Side-chain swaps in a minibinder against a bacterial GIY-YIG nuclease family protein

The starting design was a 75-residue minibinder that sat with two strands and their neighboring loops against the target, a bacterial GIY-YIG nuclease family protein. All structures and binding outcomes here came from a model, and none was measured.

Target: MNLENHYDDFEVAEILREPYSGRSFPGYEGINLSFNELESIVKNGRPDWKAALQSVKGIYLITDTLTSKRYVGLADGETGIWSRWSDYVASGHGGNAGLRELVKEYPDLAYCRANFRFALLEYRSIHTPSKVIIDREKFWKEILLSRGKEGLNRN

Starting binder: MLEEIKERLIEALDENGFDKENIYAKVRRSPKTGRIYVDQLDIYDPDADPWSPDYQRHKDDPEVKKIIEKFLKSL

Folding the sequences together gives this model.
Amino acid sequence: MNLENHYDDFEVAEILREPYSGRSFPGYEGINLSFNELESIVKNGRPDWKAALQSVKGIYLITDTLTSKRYVGLADGETGIWSRWSDYVASGHGGNAGLRELVKEYPDLAYCRANFRFALLEYRSIHTPSKVIIDREKFWKEILLSRGKEGLNRN
Amino acid sequence: MLEEIKERLIEALDENGFDKENIYAKVRRSPKTGRIYVDQLDIYDPDADPWSPDYQRHKDDPEVKKIIEKFLKSL
């Protein structure tokens, strides 16, 4: 009773004023993040998002909402989707040629802040062999037409 | 320490003919084994056709993979 009264009244009023703090992890199939939302999640180290995204490898989708073009990528590292998406927060492009050329023309990552949305197409156990993940990435690239001039993948 | 290892990897690639100015790399430490692994590596050829497979080579490219494997053994 005393602990509950102290905790609830004091911490709720002060802690919940952060800009992006209201978004709980919605489940893997419910992910739909702007670049700024992902940035807030990563920089604040949201425990629910971090635990979930470190636990899986997978195939993700970046949609450029300005052009309607799509980028299909994979995360097959031992720290899963979390560390790969943290790379995107840092660079805007994750090292990808097509995204890099687009993002680098705008200061302060303005292009990706305005236009990029992140989602997860498929997720697998963190123990899944990389070969399986790579094959699934090829599948999604074909289905979504993400290579060539209609997409953002260069390979 | 991870940053220093990444820089050494990029230098190893440069010594093998890949211009370090066109390399993007991420190395990480395995949480299970403690060993260093290359999570991401991309090498661009700015003179190649952007739509050709020669424009961007990845960590799984056979030539690049051999260099990575030799480098990791040296750690």
């Amino acid at each position: 009773m005393n602990l509950e009264n102290h905790y609830d009244d004091f911490e709720v009023a002060e802690i919940l004023r952060e800009p992006y703090s209201g978004r709980s992890f919605p489940g893997y199939e419910g992910i739909n993040l702007s670049f700024n939302e992902l940035e807030s999640i990563v920089k604040n180290g949201r425990p629910d998002w971090k635990a979930a995204l470190q636990s899986v490898k997978g195939i993700y989708l970046i949609t450029d909402t300005l052009t309607s073009k799509r980028y299909v990528g994979l995360a097959d590292g031992e720290t899963g989707i979390w560390s790969r998406w943290s790379d995107y927060v840092a660079s805007g492009h994750g090292g990808n040629a097509g995204l890099r050329e687009l993002v680098k023309e705008y200061p302060d990552l303005a292009y990706c802040r305005a236009n990029f949305r992140f989602a997860l197409l498929e997720y697998r156990s963190i123990h899944t062999p990389s070969k399986v993940i790579i094959d699934r990435e090829k599948f999604w690239k074909e289905i979504l037409l993400s290579r060539g001039k209609e997409g953002l993948n260069r390979n | 320490m991870l940053e220093e290892i990444k820089e050494r990897l990029i230098e190893a690639l440069d010594e093998n003919g890949f211009d370090k100015e066109n390399i993007y790399a991420k190395v990480r430490r395995s949480p299970k084994t403690g060993r260093i692994y290359v999570d991401q590596l991309d090498i661009y050829d700015p003179d190649a056709d952007p739509w050709s497979p020669d424009y961007q080579r990845h960590k799984d490219d056979p030539e690049v993979k051999k260099i990575i494997e030799k480098f990791l053994k040296s750690l």

The binder's strands lay along the target's D76 to T79 loop, the helix carrying S83, R84 and D87, and the glycines G94 and G95. A long binder loop reached target A97, R154 and N155. Each round tested one binder swap against the baseline, meaning the best design so far.

Round 1 tried Q56N, shortening a loop glutamine that grazed target N96, A97 and N155. My read of the prediction was a probable loss in affinity. The model could not place the variant reliably, so contacts offered no explanation.

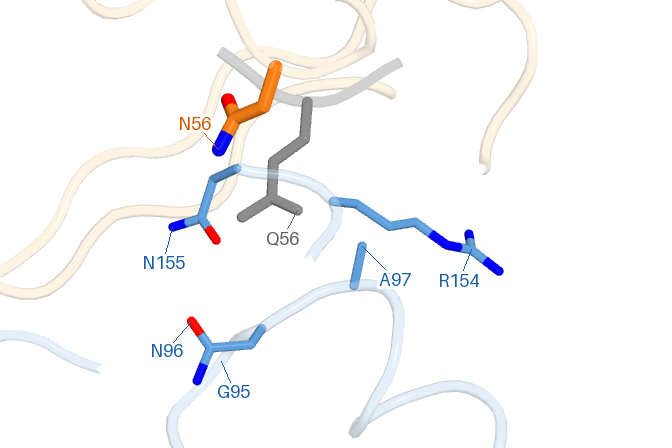
Q56N near target A97, R154 and N155, with the old side chain gray, the new one orange and target residues blue. Throughout, dashed lines are the polar contacts of just the one model drawn; the text goes by what most predictions agree on, which may be fewer bonds.

Round 2 tried Y24H on the first strand, where tyrosine lay against target G94 and G95. The swap likely disfavored complex formation. No dependable pose emerged. Glycines leave backbone exposed, and the smaller, more polar ring may have covered it less well.

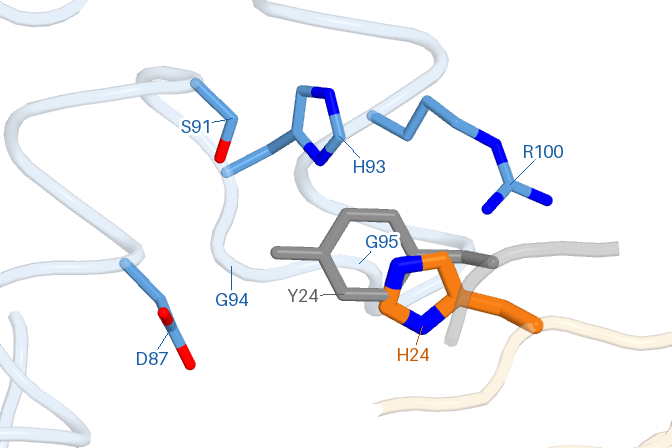
Y24H beside target H93, G94 and G95.

Round 3 tried H58S, replacing a loop histidine that rested on target N155. Relative to the baseline, it was predicted to bind better, and it was kept. Serine only brushed N155, but binder Y24, D42 and Y55 gained packing against target H93, G95 and E101 respectively, while binder R28 lost a backbone hydrogen bond to target S83. Removing bulk perhaps let the loop settle.

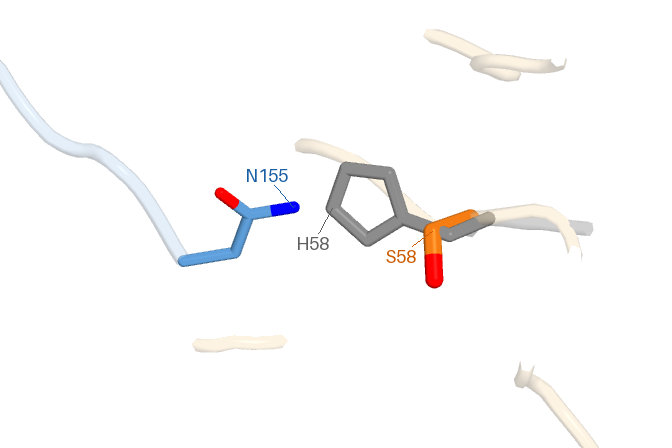
H58S beside target N155.

Round 4 tried Y44N, at a loop tyrosine leaning on target A97 and R100. The modeled grip neither tightened nor loosened appreciably, so the baseline stood. Asparagine hardly reached A97, and the new D42 and Y55 packing disappeared, but the binder's R28 regained its hydrogen bond. These changes may have canceled out.

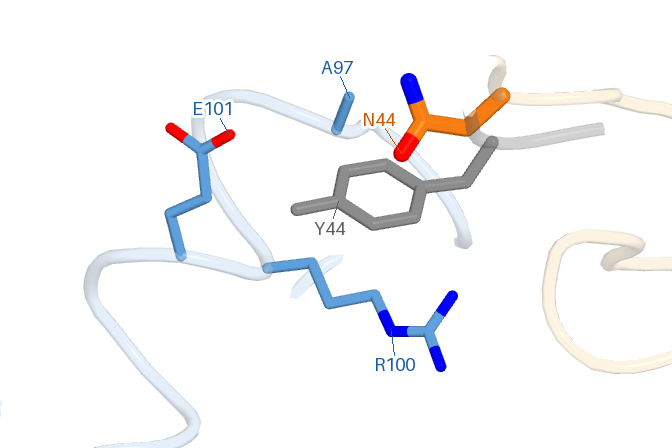
Y44N near target A97, R100 and E101.

Round 5 tried R28Q on the first strand, where arginine touched target S83 and formed a salt bridge with target D87. When this was modeled, the complex was strongly destabilized. There was no trustworthy pose, plausibly because neutral glutamine could not replace the charge pairing.

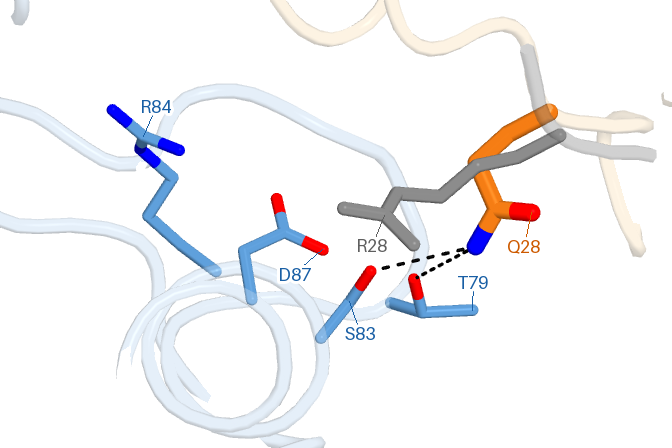
R28Q near target S83, R84 and D87.

Round 6 tried Q56N on the baseline carrying H58S. Here the glutamine contacted target N96 and A97 and hydrogen-bonded to the backbone of G95 and A97. My read of this prediction was a probable gain in affinity, and the swap was kept. Asparagine retained the A97 bond, nestled against target R154 and N155, and hydrogen-bonded to N155 through both backbone and side chain. Binder R28 also recovered its bond to target S83. Given round 1, the shorter amide seemingly needed serine at position 58.

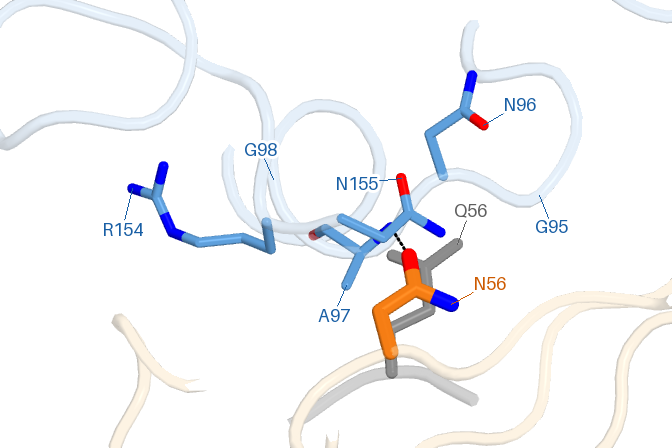
Q56N among target G95, A97, R154 and N155.

Round 7 tried P50W, at a loop proline that just reached target R154. The swap likely disfavored complex formation. Tryptophan lay against target G148, K149 and R154, but binder W51 lost those very contacts. Although binder D42 gained a hydrogen bond to target N155, the new ring apparently just displaced its neighbor, and proline's rigidity was lost too.

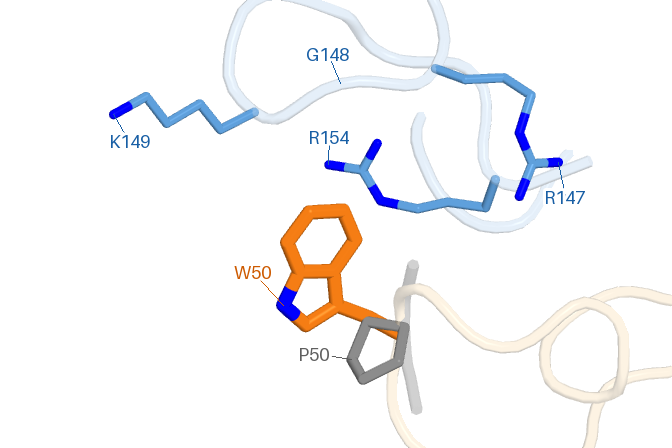
P50W beside target G148, K149 and R154.

Round 8 tried Y37K on the second strand, where tyrosine covered target G77 and E78 and hydrogen-bonded to the E78 backbone. Against the baseline, it was predicted to bind far worse. Its placement was uncertain. Lysine might seem suited to an acidic loop, but the flat ring and hydroxyl probably mattered more than charge.

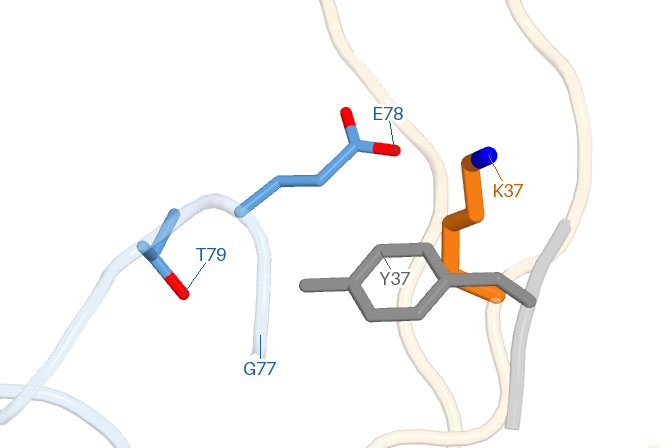
Y37K, overlaid on the earlier design's pose, near target G77, E78 and T79.

Round 9 tried N56Y, replacing the asparagine that hydrogen-bonded to target A97 and N155. The predicted grip loosened sharply. The model settled on no reliable arrangement, and I suspect the ring was too large for this polar niche.

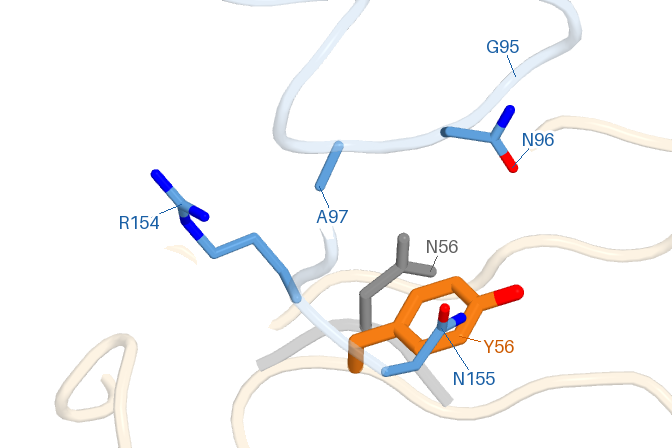
N56Y, overlaid on the earlier design's pose, near target A97, R154 and N155.

Round 10 tried S30D, at a first-strand serine hydrogen-bonded to target E78. The modeled complex was greatly destabilized. No credible pose resulted, probably because a hydrogen-bond donor had become a negative charge facing another.

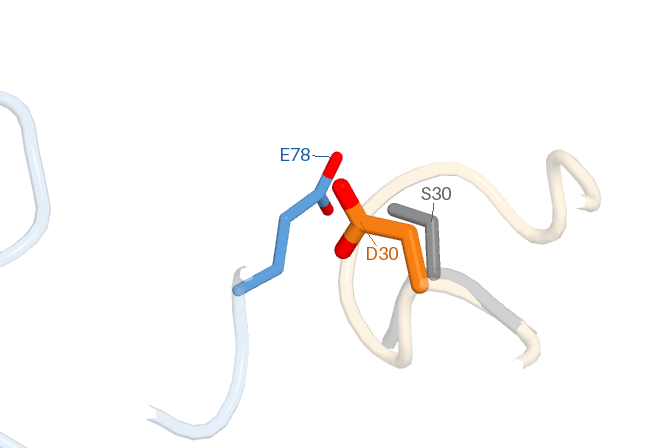
S30D, overlaid on the earlier design's pose, beside target E78.

Round 11 tried P31N, at a loop proline seated against target T79. I read the prediction as a large loss in affinity. The variant could not be positioned with confidence. Proline may have supplied both a nonpolar contact and a firm turn between the strands.

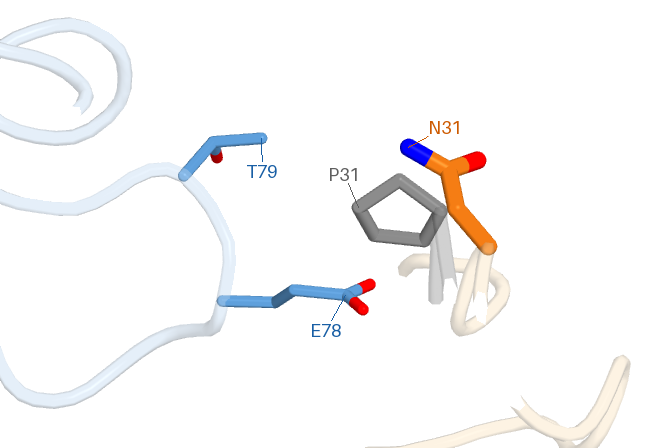
P31N near target E78 and T79.

Round 12 tried Q40E on the second strand, where glutamine rested against target R84 and hydrogen-bonded to it. The swap likely disfavored complex formation heavily. The pose was unresolved. Glutamate could in principle pair with arginine, but binder D39 already sat near target D76 and D87, so another acid may have added repulsion.

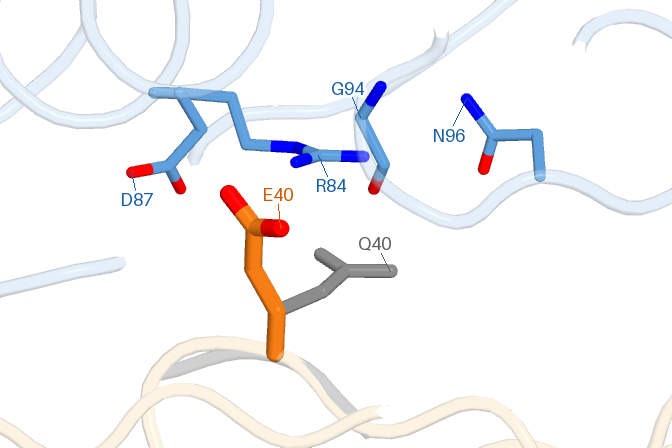
Q40E, overlaid on the earlier design's pose, near target R84, D87 and N96.

Round 13 tried K59M, at a loop lysine salt-bridged to target D76. Compared with the baseline, predicted binding was much worse. No convincing pose was found. Methionine has similar length but no charge, which pointed to the salt bridge as the important feature.

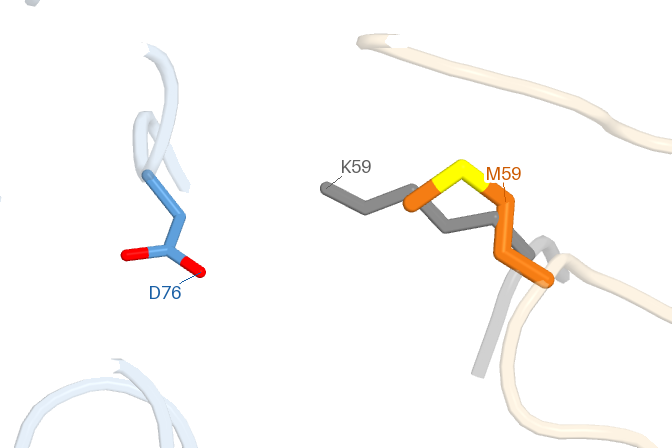
K59M beside target D76.

Round 14 tried Y44N on the baseline carrying H58S and Q56N. The tyrosine now touched target G95, A97 and R100 and hydrogen-bonded to the G95 backbone. The predicted grip tightened, and the swap was kept. Asparagine stayed against A97 and hydrogen-bonded to target R154. Binder D42 gained contact with target N96 and a bond to the A97 backbone, while binder Q40 switched its hydrogen bond from target R84 to N96. Packing against target H93 and K149 was lost. Unlike in round 4, binder N56 was present, and it may have positioned the loop for this polar network.

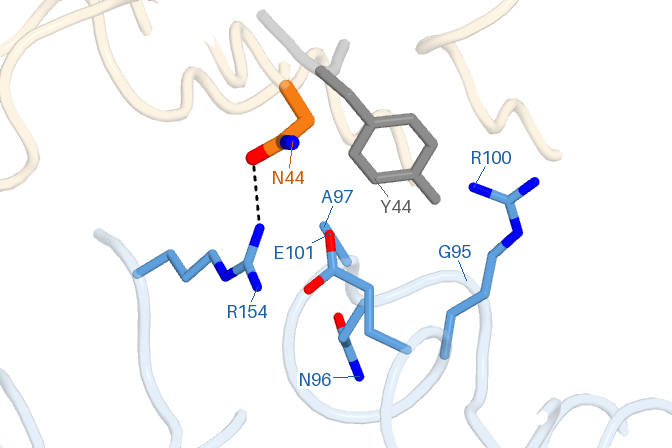
Y44N among target G95, A97, R100 and R154.

Round 15 tried Y37K on this new baseline, where tyrosine still covered target G77 and E78 and bonded to the E78 backbone. In the model, the complex was severely destabilized. Again no firm pose appeared, suggesting that the remodeled loop could not compensate for losing this ring.

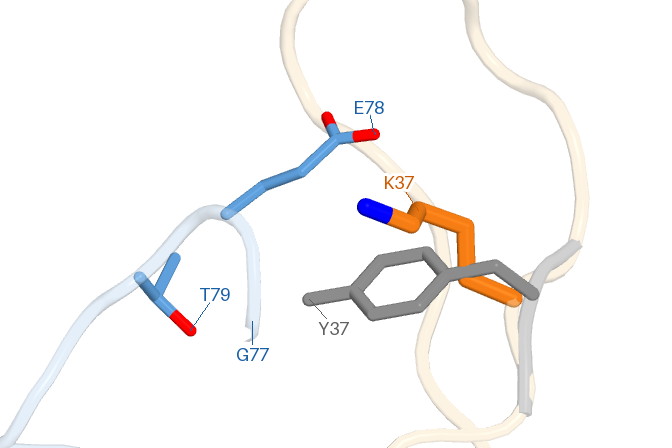
Y37K, overlaid on the earlier design's pose, beside target G77 and E78.

Round 16 tried N56V, where asparagine lay against target R154 and N155 and hydrogen-bonded to N155. My read of the model was a large drop in affinity. Valine kept the packing but lost the bond. Binder Q40, N44 and P50 also lost hydrogen bonds to target N96, R154 and R147 respectively, though binder Y55 gained one to target E101. Together with the tyrosine result, this suggested that the position needed both compactness and polarity.

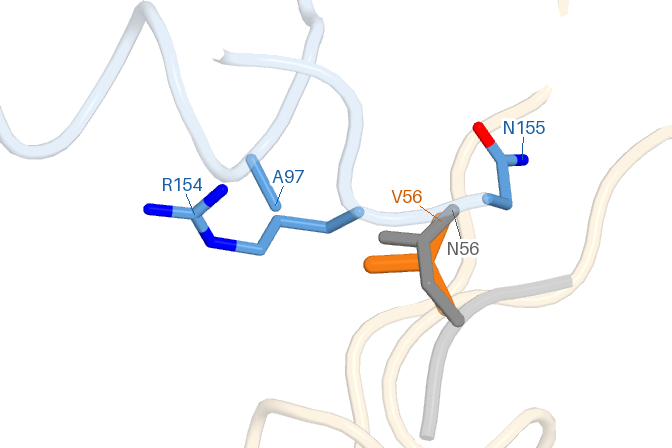
N56V near target A97, R154 and N155.

Round 17 tried D60E, lengthening a loop aspartate that touched target I134. The swap likely left complex formation about the same, and it was not kept. Glutamate still touched I134 but approached the like-charged target D76, perhaps offsetting a new contact between binder W51 and target R147.

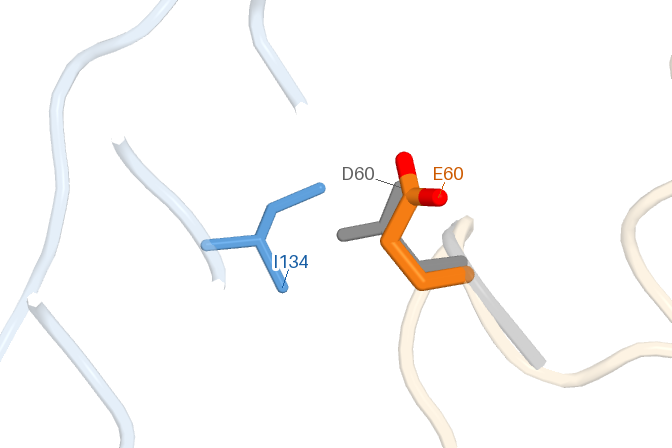
D60E beside target I134.

Round 18 tried D14E in the first helix, at a residue with no lasting target contact. Relative to the baseline, it probably bound about the same, and it was not kept. Glutamate also stayed clear of the target, as might be expected for so conservative a change.

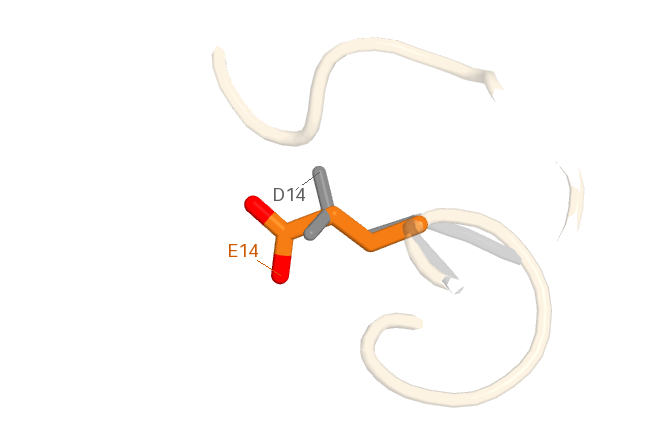
D14E, with no target residue close enough to draw.

The best design overall came from round 14 and carried H58S, Q56N and Y44N. It had a confidently modeled interface and was predicted to bind far better than the start.

Final binder: MLEEIKERLIEALDENGFDKENIYAKVRRSPKTGRIYVDQLDINDPDADPWSPDYNRSKDDPEVKKIIEKFLKSL

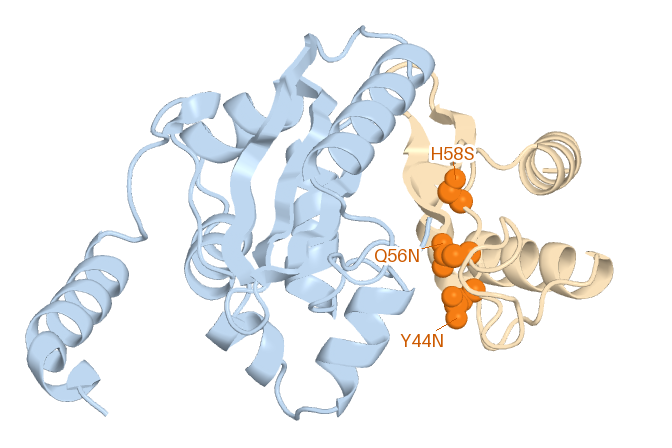
The final complex, with the target pale blue, the binder pale orange and side chains differing from the start as orange spheres.

For this target, the predictions favored positive charges at binder R28 and K59, facing target D87 and D76. They favored tyrosines at binder 24 and 37 over the target's glycine-containing loops, a hydroxyl at S30 for target E78, proline at 31 against target T79, and a neutral amide at Q40. Near target A97, R154 and N155, they favored small polar residues, namely binder S58, N56 and N44, with each asparagine helping only after the preceding swap was in place. They disfavored acids at binder 30 or 40, removal of either tested positive charge, a bulky or nonpolar residue at 56, and a large ring at 50 competing with binder W51.